Side-chain replacements in a nanobody against a bacterial DUF1636 domain-containing protein

Target, DUF1636 domain-containing protein: MYTIGLRYCGGCNPQIDRTRVVKDFREGIAKLETAVDITTDRSRAVDLLLLINGCEHACLEEDYSERDGPIISVEGLMVDRRPVEEDRISETLVEKIVRMISSSAH

Starting nanobody, numbered sequentially rather than by an antibody scheme: QVQLVESGGGLVQPGGSLRLSCVASGFTDSYTIENWFRQAPGKEREFVAGVFGIDGPTYYADSVKGRFTVSRDDAKNTVYLQMNSLKPEDTGVYYCKRSGFYSNKELWGQGTQVTVSS

Predicted complex (target, then binder):
């Protein structure tokens, strides 16, 4: 079971429709037929943190670091500081996660 | 009309190899998820392997990791499953499934029989 911690930022003027991005992401993950769980429960241990920042200020990055484990960050129209079109954010996230799951298999 | 057609199944001895193909005709979604499943007699269908997108990463069930390899030839609209070091427990009907990433479209093939027996 690979567990993804989903985190939201609420503090900036969003550049993207985060509800749509997260919806497409959840649906894409479900199509992979692998054991992946997505949780917003901060008390649960996770294998990966997914930070959904609405804009380039990326306020969530102040609350998390590499000490918390692997992180993927959406910063408005960027994923891990690389520009991406809004309608391609979800597929980019799923691709990065699949690569991390595949590379972590001993 | 859009179809998925599996081929390449057959009878093989333990330790042998087979290469399955899944050819799509008429399917044009550009961003897809390609999965292989198998079903042994009296068992539920189980996931085997998949590939994400055109050049994307592959992923595998634990029971086949290191023995099976999935790949995609986009020019032929074909997904392959290379099966090495076959075991009797790999016996079953193998199905391919294609899903659109952004759509509710999904297609299943009719299956190809793989039998691993001495």

All structures and binding effects here are model predictions, and experiments might show otherwise.

1. The first variant is Y59R+K97E+Y102F. In the starting nanobody, the initial reference, CDR2 Tyr59 hydrogen-bonds to the target's Leu32 backbone, while in CDR3 Lys97 pairs with target Glu33 and Tyr102 hydrogen-bonds to target Asp87 and Glu91. The combination is predicted to be severely damaging. No reliable binding mode emerges; repulsion between Glu97 and Glu33 is one possible cause.

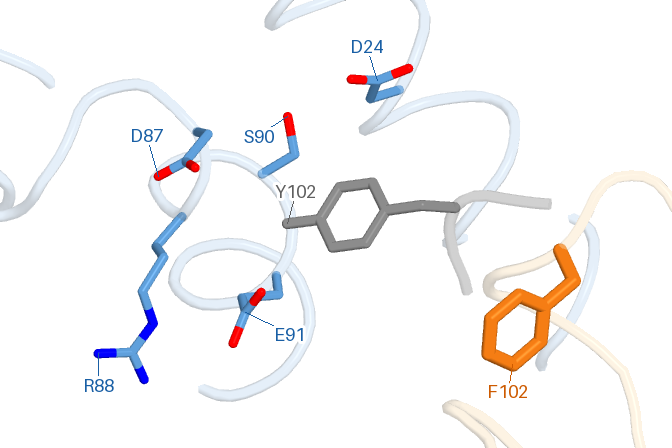
Y102F, overlaid on the reference pose near target Asp87 and Glu91, with the old side chain gray, the new one orange and target residues blue. Dashes in these pictures mark polar contacts in a single prediction; a bond that most other predictions lack is treated as absent in the text.

2. Y59F removes only the hydroxyl of Tyr59, whose ring lies against target Leu32, Thr34 and Val98. The replacement is computed to be unfavorable. Phe59 still meets Leu32 and Val98 but loses Thr34 and the backbone hydrogen bond, suggesting that the hydroxyl anchors the ring.

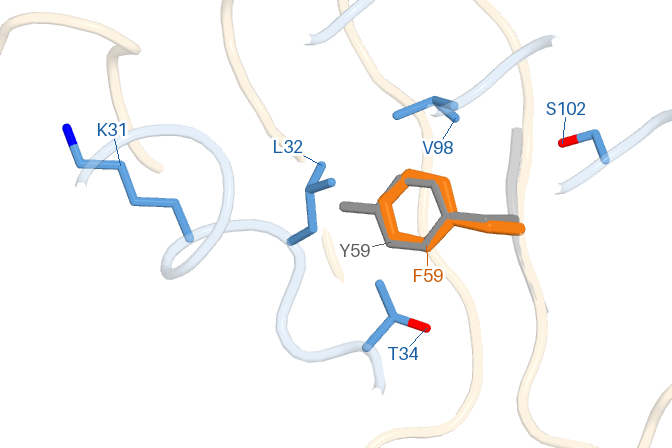
Y59F beside target Leu32, Thr34 and Val98.

3. I54T+P57V alters CDR2, where Ile54 has no persistent contact and Pro57 rests on the target helix at Glu95, Val98 and Arg99. The pair is predicted to be advantageous and becomes the reference. Val57 keeps proline's partners, and Thr54 hydrogen-bonds to target Arg88, Glu91 and, through its backbone, Glu95. A small polar residue plausibly suits this charged patch, though the two effects cannot be separated. Binder Asp55 also pairs with Arg99, while the Lys97 salt bridge lapses.

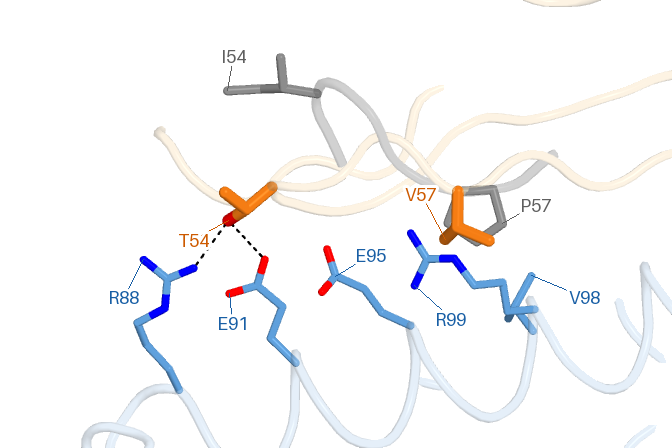
I54T+P57V among target Arg88, Glu91, Glu95, Val98 and Arg99.

4. S30T+F52V+D55G spans two loops. CDR1 Ser30 makes no lasting contact; in CDR2, Phe52 lies on target Leu32, Glu91, Val94 and Glu95, and Asp55 pairs with Arg99 but sits near the like-charged Glu95. This variant is predicted to stabilize the complex, and all three replacements are carried forward. Thr30 and Gly55 make no steady contact and Val52 only grazes the target, but the Lys97 salt bridge and Tyr59 hydrogen bond return. Less bulk and less repulsion may let the nanobody seat better.

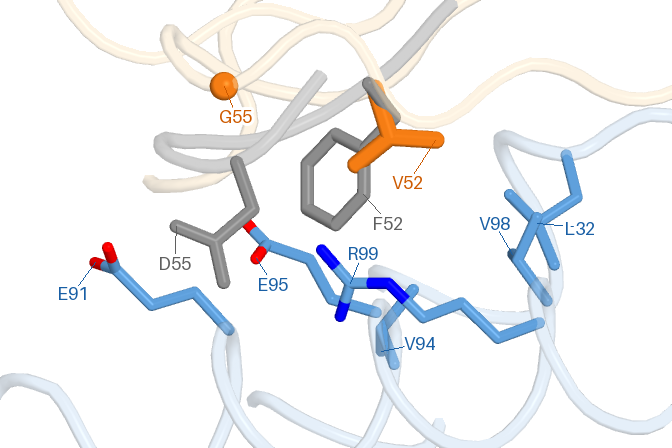
F52V+D55G near target Leu32, Val94, Glu95 and Arg99.

5. N35D+Y59K+S103G replaces Tyr59 along with CDR1 Asn35 and CDR3 Ser103, which both hydrogen-bond to target Lys31. The set is predicted to be highly deleterious. The nanobody finds no dependable placement, perhaps because Asp35 cannot donate a side-chain hydrogen bond and Lys59 lacks a ring to cover target Leu32 and Val98.

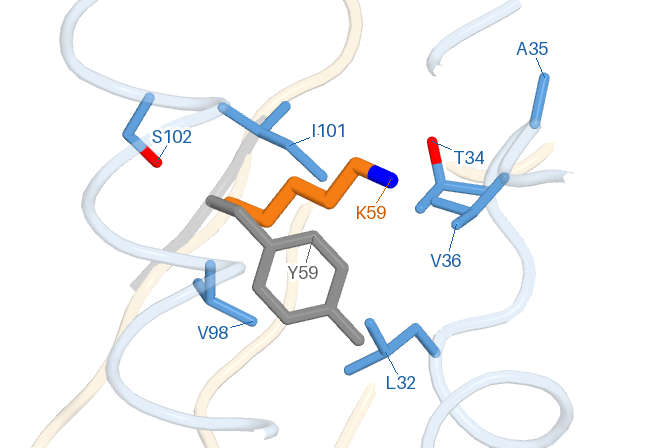
Y59K, overlaid on the reference pose, beside target Leu32, Thr34 and Val98.

6. N35R+G53A+S103A revisits the same two partners of target Lys31 and adds a methyl to CDR2 Gly53, which just brushes target Glu95. The computed effect is unfavorable. Both bonds to Lys31 survive, Arg35 pairs with target Glu33, and Ala53 touches Glu91. However, binder Tyr31 and Tyr102 lose hydrogen bonds to Glu95 and Glu91, respectively, so the gains may come at their neighbors' expense.

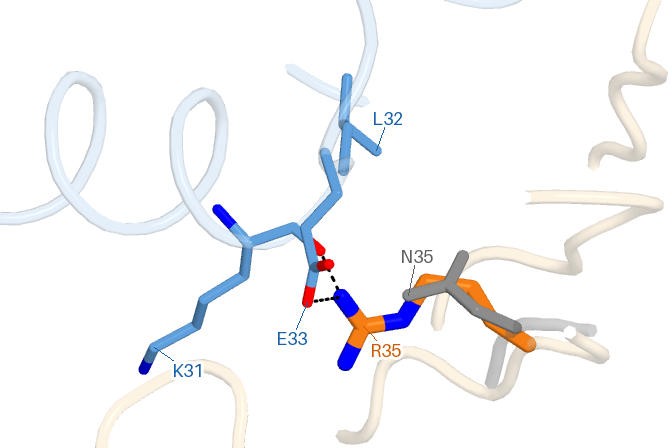
N35R near target Lys31, Leu32 and Glu33.

7. F101A removes a CDR3 ring that lies between target Gly28 on one helix and Ser90, Glu91 and Val94 on another. It is predicted to destabilize the complex greatly. Ala101 retains only the backbone hydrogen bond to target Lys31, probably leaving empty the space beside the tiny Gly28.

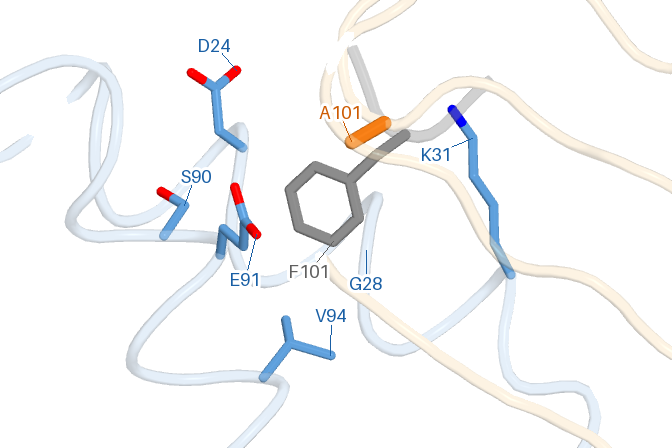
F101A among target Gly28, Lys31, Ser90, Glu91 and Val94.

8. Y31K+I33A changes CDR1, where Tyr31 touches target Glu91 and hydrogen-bonds to Glu95, and Ile33 leans on target Lys31. Together they are predicted to be very damaging. No credible pose results. Lysine might seem suited to the glutamates, but any attraction apparently fails to offset the lost packing.

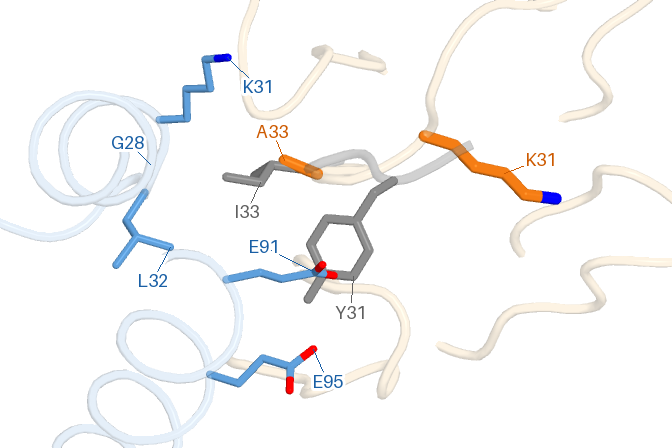
Y31K+I33A near target Lys31, Leu32, Glu91 and Glu95.

9. F101N puts a polar amide in place of the ring between target Gly28 and Val94. This is computed to be strongly unfavorable. Asn101 merely skims target Asp24, Glu27, Gly28 and Lys31, and binder Asn35 and Tyr59 lose their hydrogen bonds. Together with F101A, this suggests a need for a large nonpolar side chain.

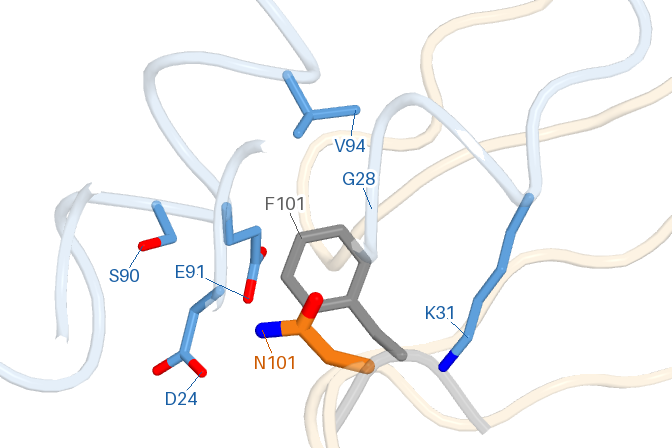
F101N near target Asp24, Gly28, Lys31 and Val94.

10. K97S alone removes the binder lysine that forms a salt bridge with Glu33, in a target loop. The predicted effect is severely deleterious, and the model cannot settle on a pose. Serine has neither the reach nor the charge to meet Glu33, a likely explanation, although variant 3 managed without a steady bridge.

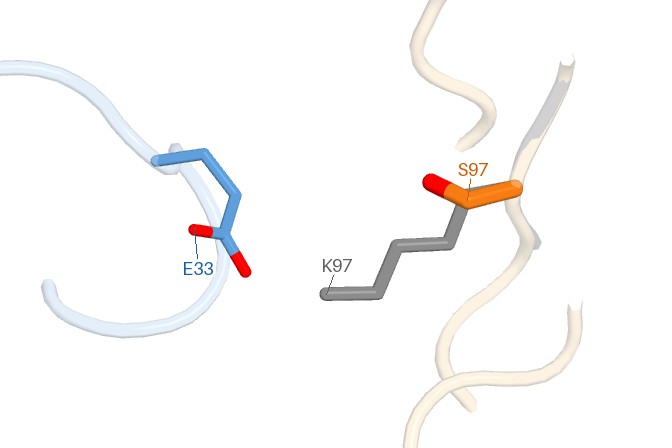
K97S, overlaid on the reference pose, opposite target Glu33.

11. Y59F+S99E removes the hydroxyl bonded to the target's Leu32 backbone and replaces CDR3 Ser99, which touches target Lys31. The pair is predicted to be highly damaging. Phe59 keeps its packing without the hydrogen bond, and Glu99 touches Lys31 without forming a salt bridge. An unpaired charge may add to the cost, but the contacts do not explain so large a loss.

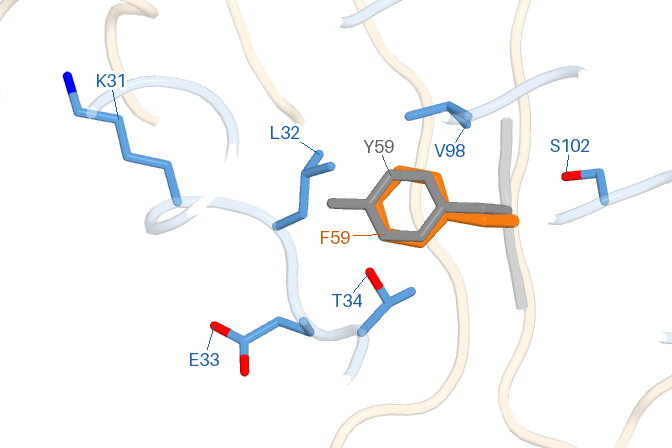
Y59F near target Lys31, Leu32, Thr34 and Val98.

12. I33W+Y59F combines the same hydroxyl removal with enlargement of binder Ile33, which rests on target Lys31. Substantial destabilization of the complex is predicted. No trustworthy pose is found; tryptophan may be too bulky against the helix, though its effect is not isolated.

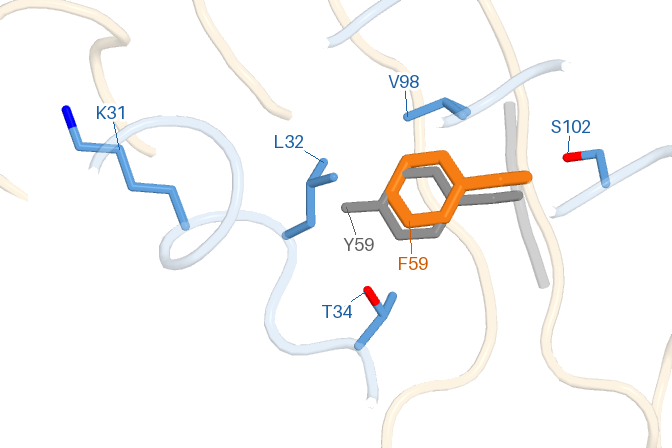
Y59F alongside target Leu32, Thr34 and Val98.

13. Y102F is now made alone. Binder Tyr102 lies against target Asp24 and Glu91 and hydrogen-bonds to Glu91 and the Asp87 backbone. The replacement is computed to be very unfavorable. Phe102 makes only glancing contact with Asp24, Asp87 and Ser90, implying that the hydroxyl holds the ring in this polar corner.

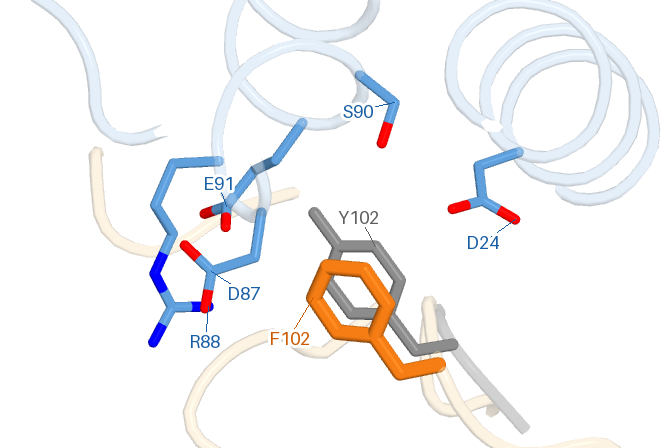
Y102F near target Asp24, Asp87, Ser90 and Glu91.

14. I33S+N35G+F101Y alters three binder residues that meet target Lys31, Ile33 by packing and Asn35 and Phe101 by hydrogen bonds. The variant is predicted to be strongly deleterious. Its placement is unreliable, possibly because shrinking two CDR1 side chains removes support around Lys31.

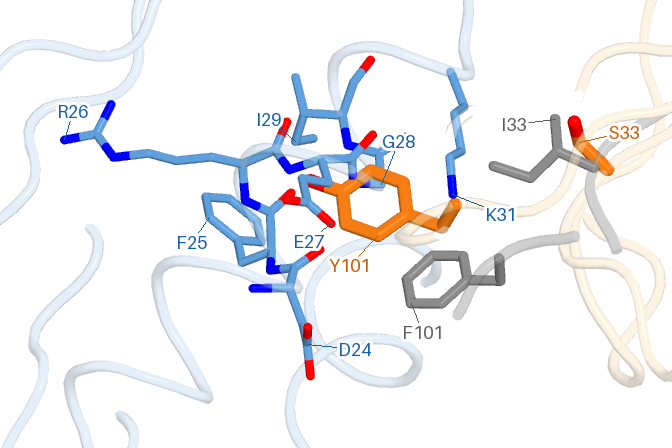
I33S+F101Y, overlaid on the reference pose, near target Asp24, Gly28 and Lys31.

15. I33H+S99N+F101Y replaces binder Ile33 and Ser99, both against target Lys31, and Phe101, between the helices. The result is predicted to be damaging. His33 hydrogen-bonds to the target's Gly28 backbone, Asn99 still touches Lys31, and Tyr101 bonds to the Asp87 backbone but leaves Gly28, Ser90 and Val94. The new polar bonds may not repay that lost packing.

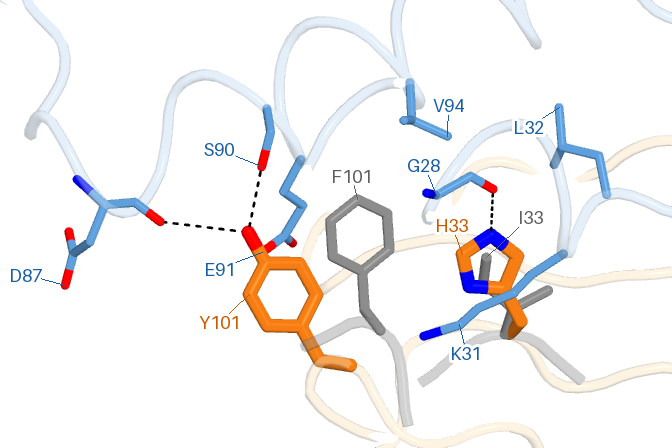
I33H+F101Y among target Gly28, Lys31, Asp87, Glu91 and Val94.

16. Y31N+Y59V+Y102G removes three binder tyrosines, which hydrogen-bond to target Glu95, Leu32, and Asp87 and Glu91, respectively. The change is computed to be highly unfavorable. Asn31 has no steady partner, Val59 keeps Leu32 and Thr34 but misses Val98, and Gly102 scarcely reaches Asp24. The Lys97 salt bridge also disappears, consistent with a broadly loosened interface.

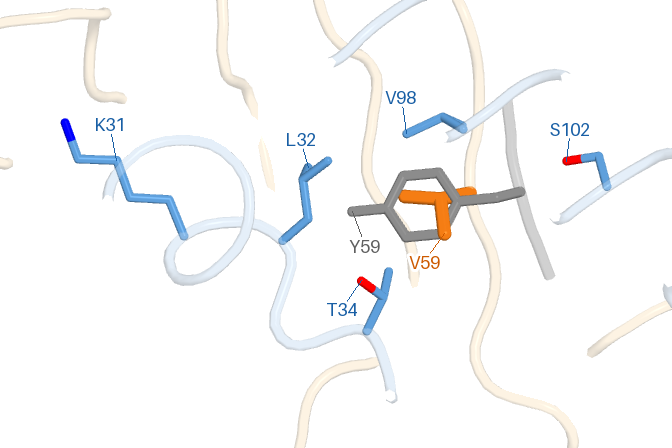
Y59V beside target Leu32, Thr34 and Val98.

17. K97L+Y102W replaces the CDR3 partners of target Glu33 and of Asp87 and Glu91. This is predicted to destabilize the complex severely, leaving no convincing pose. Leucine cannot pair with a carboxylate and tryptophan lacks the hydroxyl, so either could be responsible.

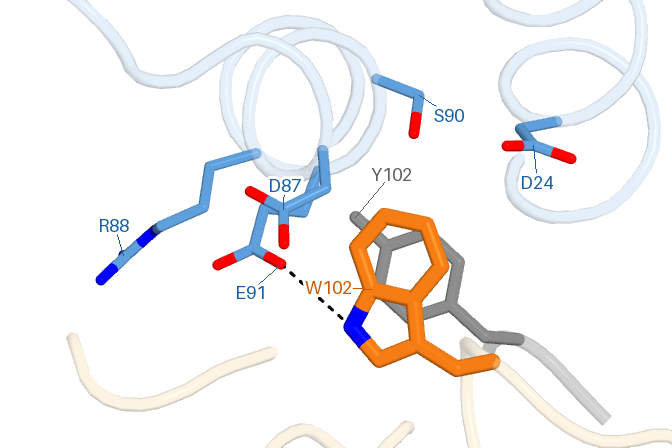
Y102W near target Asp24, Asp87 and Glu91.

18. Y31I replaces the CDR1 tyrosine that touches target Glu91 and hydrogen-bonds to Glu95. The replacement is predicted to be beneficial, and this variant becomes the reference. Ile31 packs against target Arg88 and Glu91, and binder Val52 settles onto Leu32 and Val98. The branched side chain probably fits the aliphatic stems of the charged residues, outweighing lost hydrogen bonds, including one from Tyr102 to Glu91.

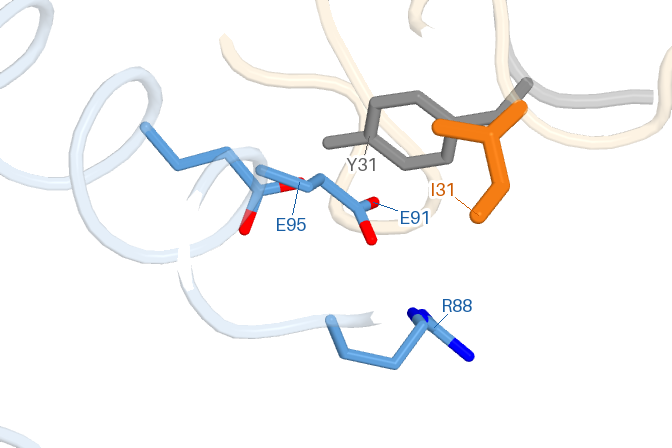
Y31I near target Arg88, Glu91 and Glu95.

19. K97F exchanges the lysine paired with target Glu33 for an aromatic residue. It is predicted to be very damaging. Phe97 makes no lasting contact, and binder Tyr59 loses its bond to Leu32. Since both small and large uncharged residues fare poorly here, positive charge is probably what matters.

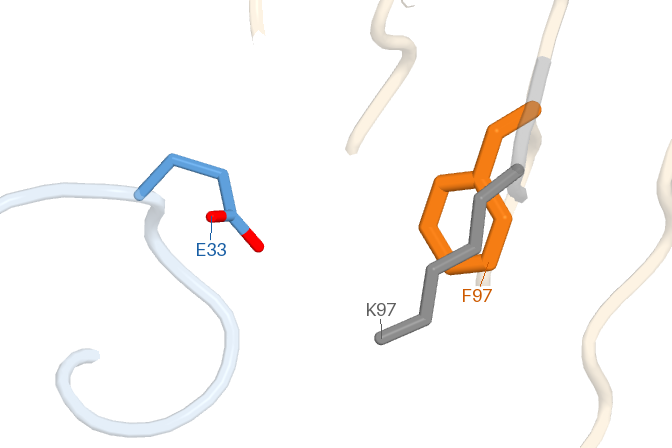
K97F opposite target Glu33.

The best design overall is variant 18, carrying S30T+Y31I+F52V+I54T+D55G+P57V. It is predicted to be far more favorable than the starting nanobody, with a confidently modelled interface.

Final nanobody: QVQLVESGGGLVQPGGSLRLSCVASGFTDTITIENWFRQAPGKEREFVAGVVGTGGVTYYADSVKGRFTVSRDDAKNTVYLQMNSLKPEDTGVYYCKRSGFYSNKELWGQGTQVTVSS

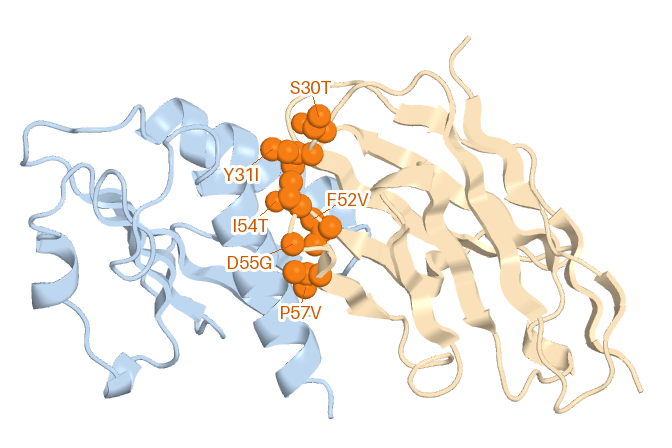
The final complex, with the target pale blue, the binder pale orange and side chains that differ from the start as orange spheres.

Against this target, the predictions favor four binder anchors: Phe101 as a nonpolar ring between target Gly28 and Val94, Tyr102 bonded to the Asp87 backbone, Tyr59 covering Leu32 and Val98 while bonding to the Leu32 backbone, and Lys97 facing Glu33. Around them, they favor a branched nonpolar residue at binder position 31 and compact CDR2 side chains, with Thr54 bonding to target Arg88 and Glu91, although the CDR2 gains were seen only in combinations. Binder Ile33 and the CDR3 backbone bonds to target Lys31 remain in the best design.

The predictions disfavor shrinking Phe101, removing either anchoring tyrosine's hydroxyl, or neutralizing Lys97. Every variant that introduces a charged residue is also computed to be unfavorable, though always alongside other replacements, so a nearby opposite charge on the target is not by itself a reason to add one.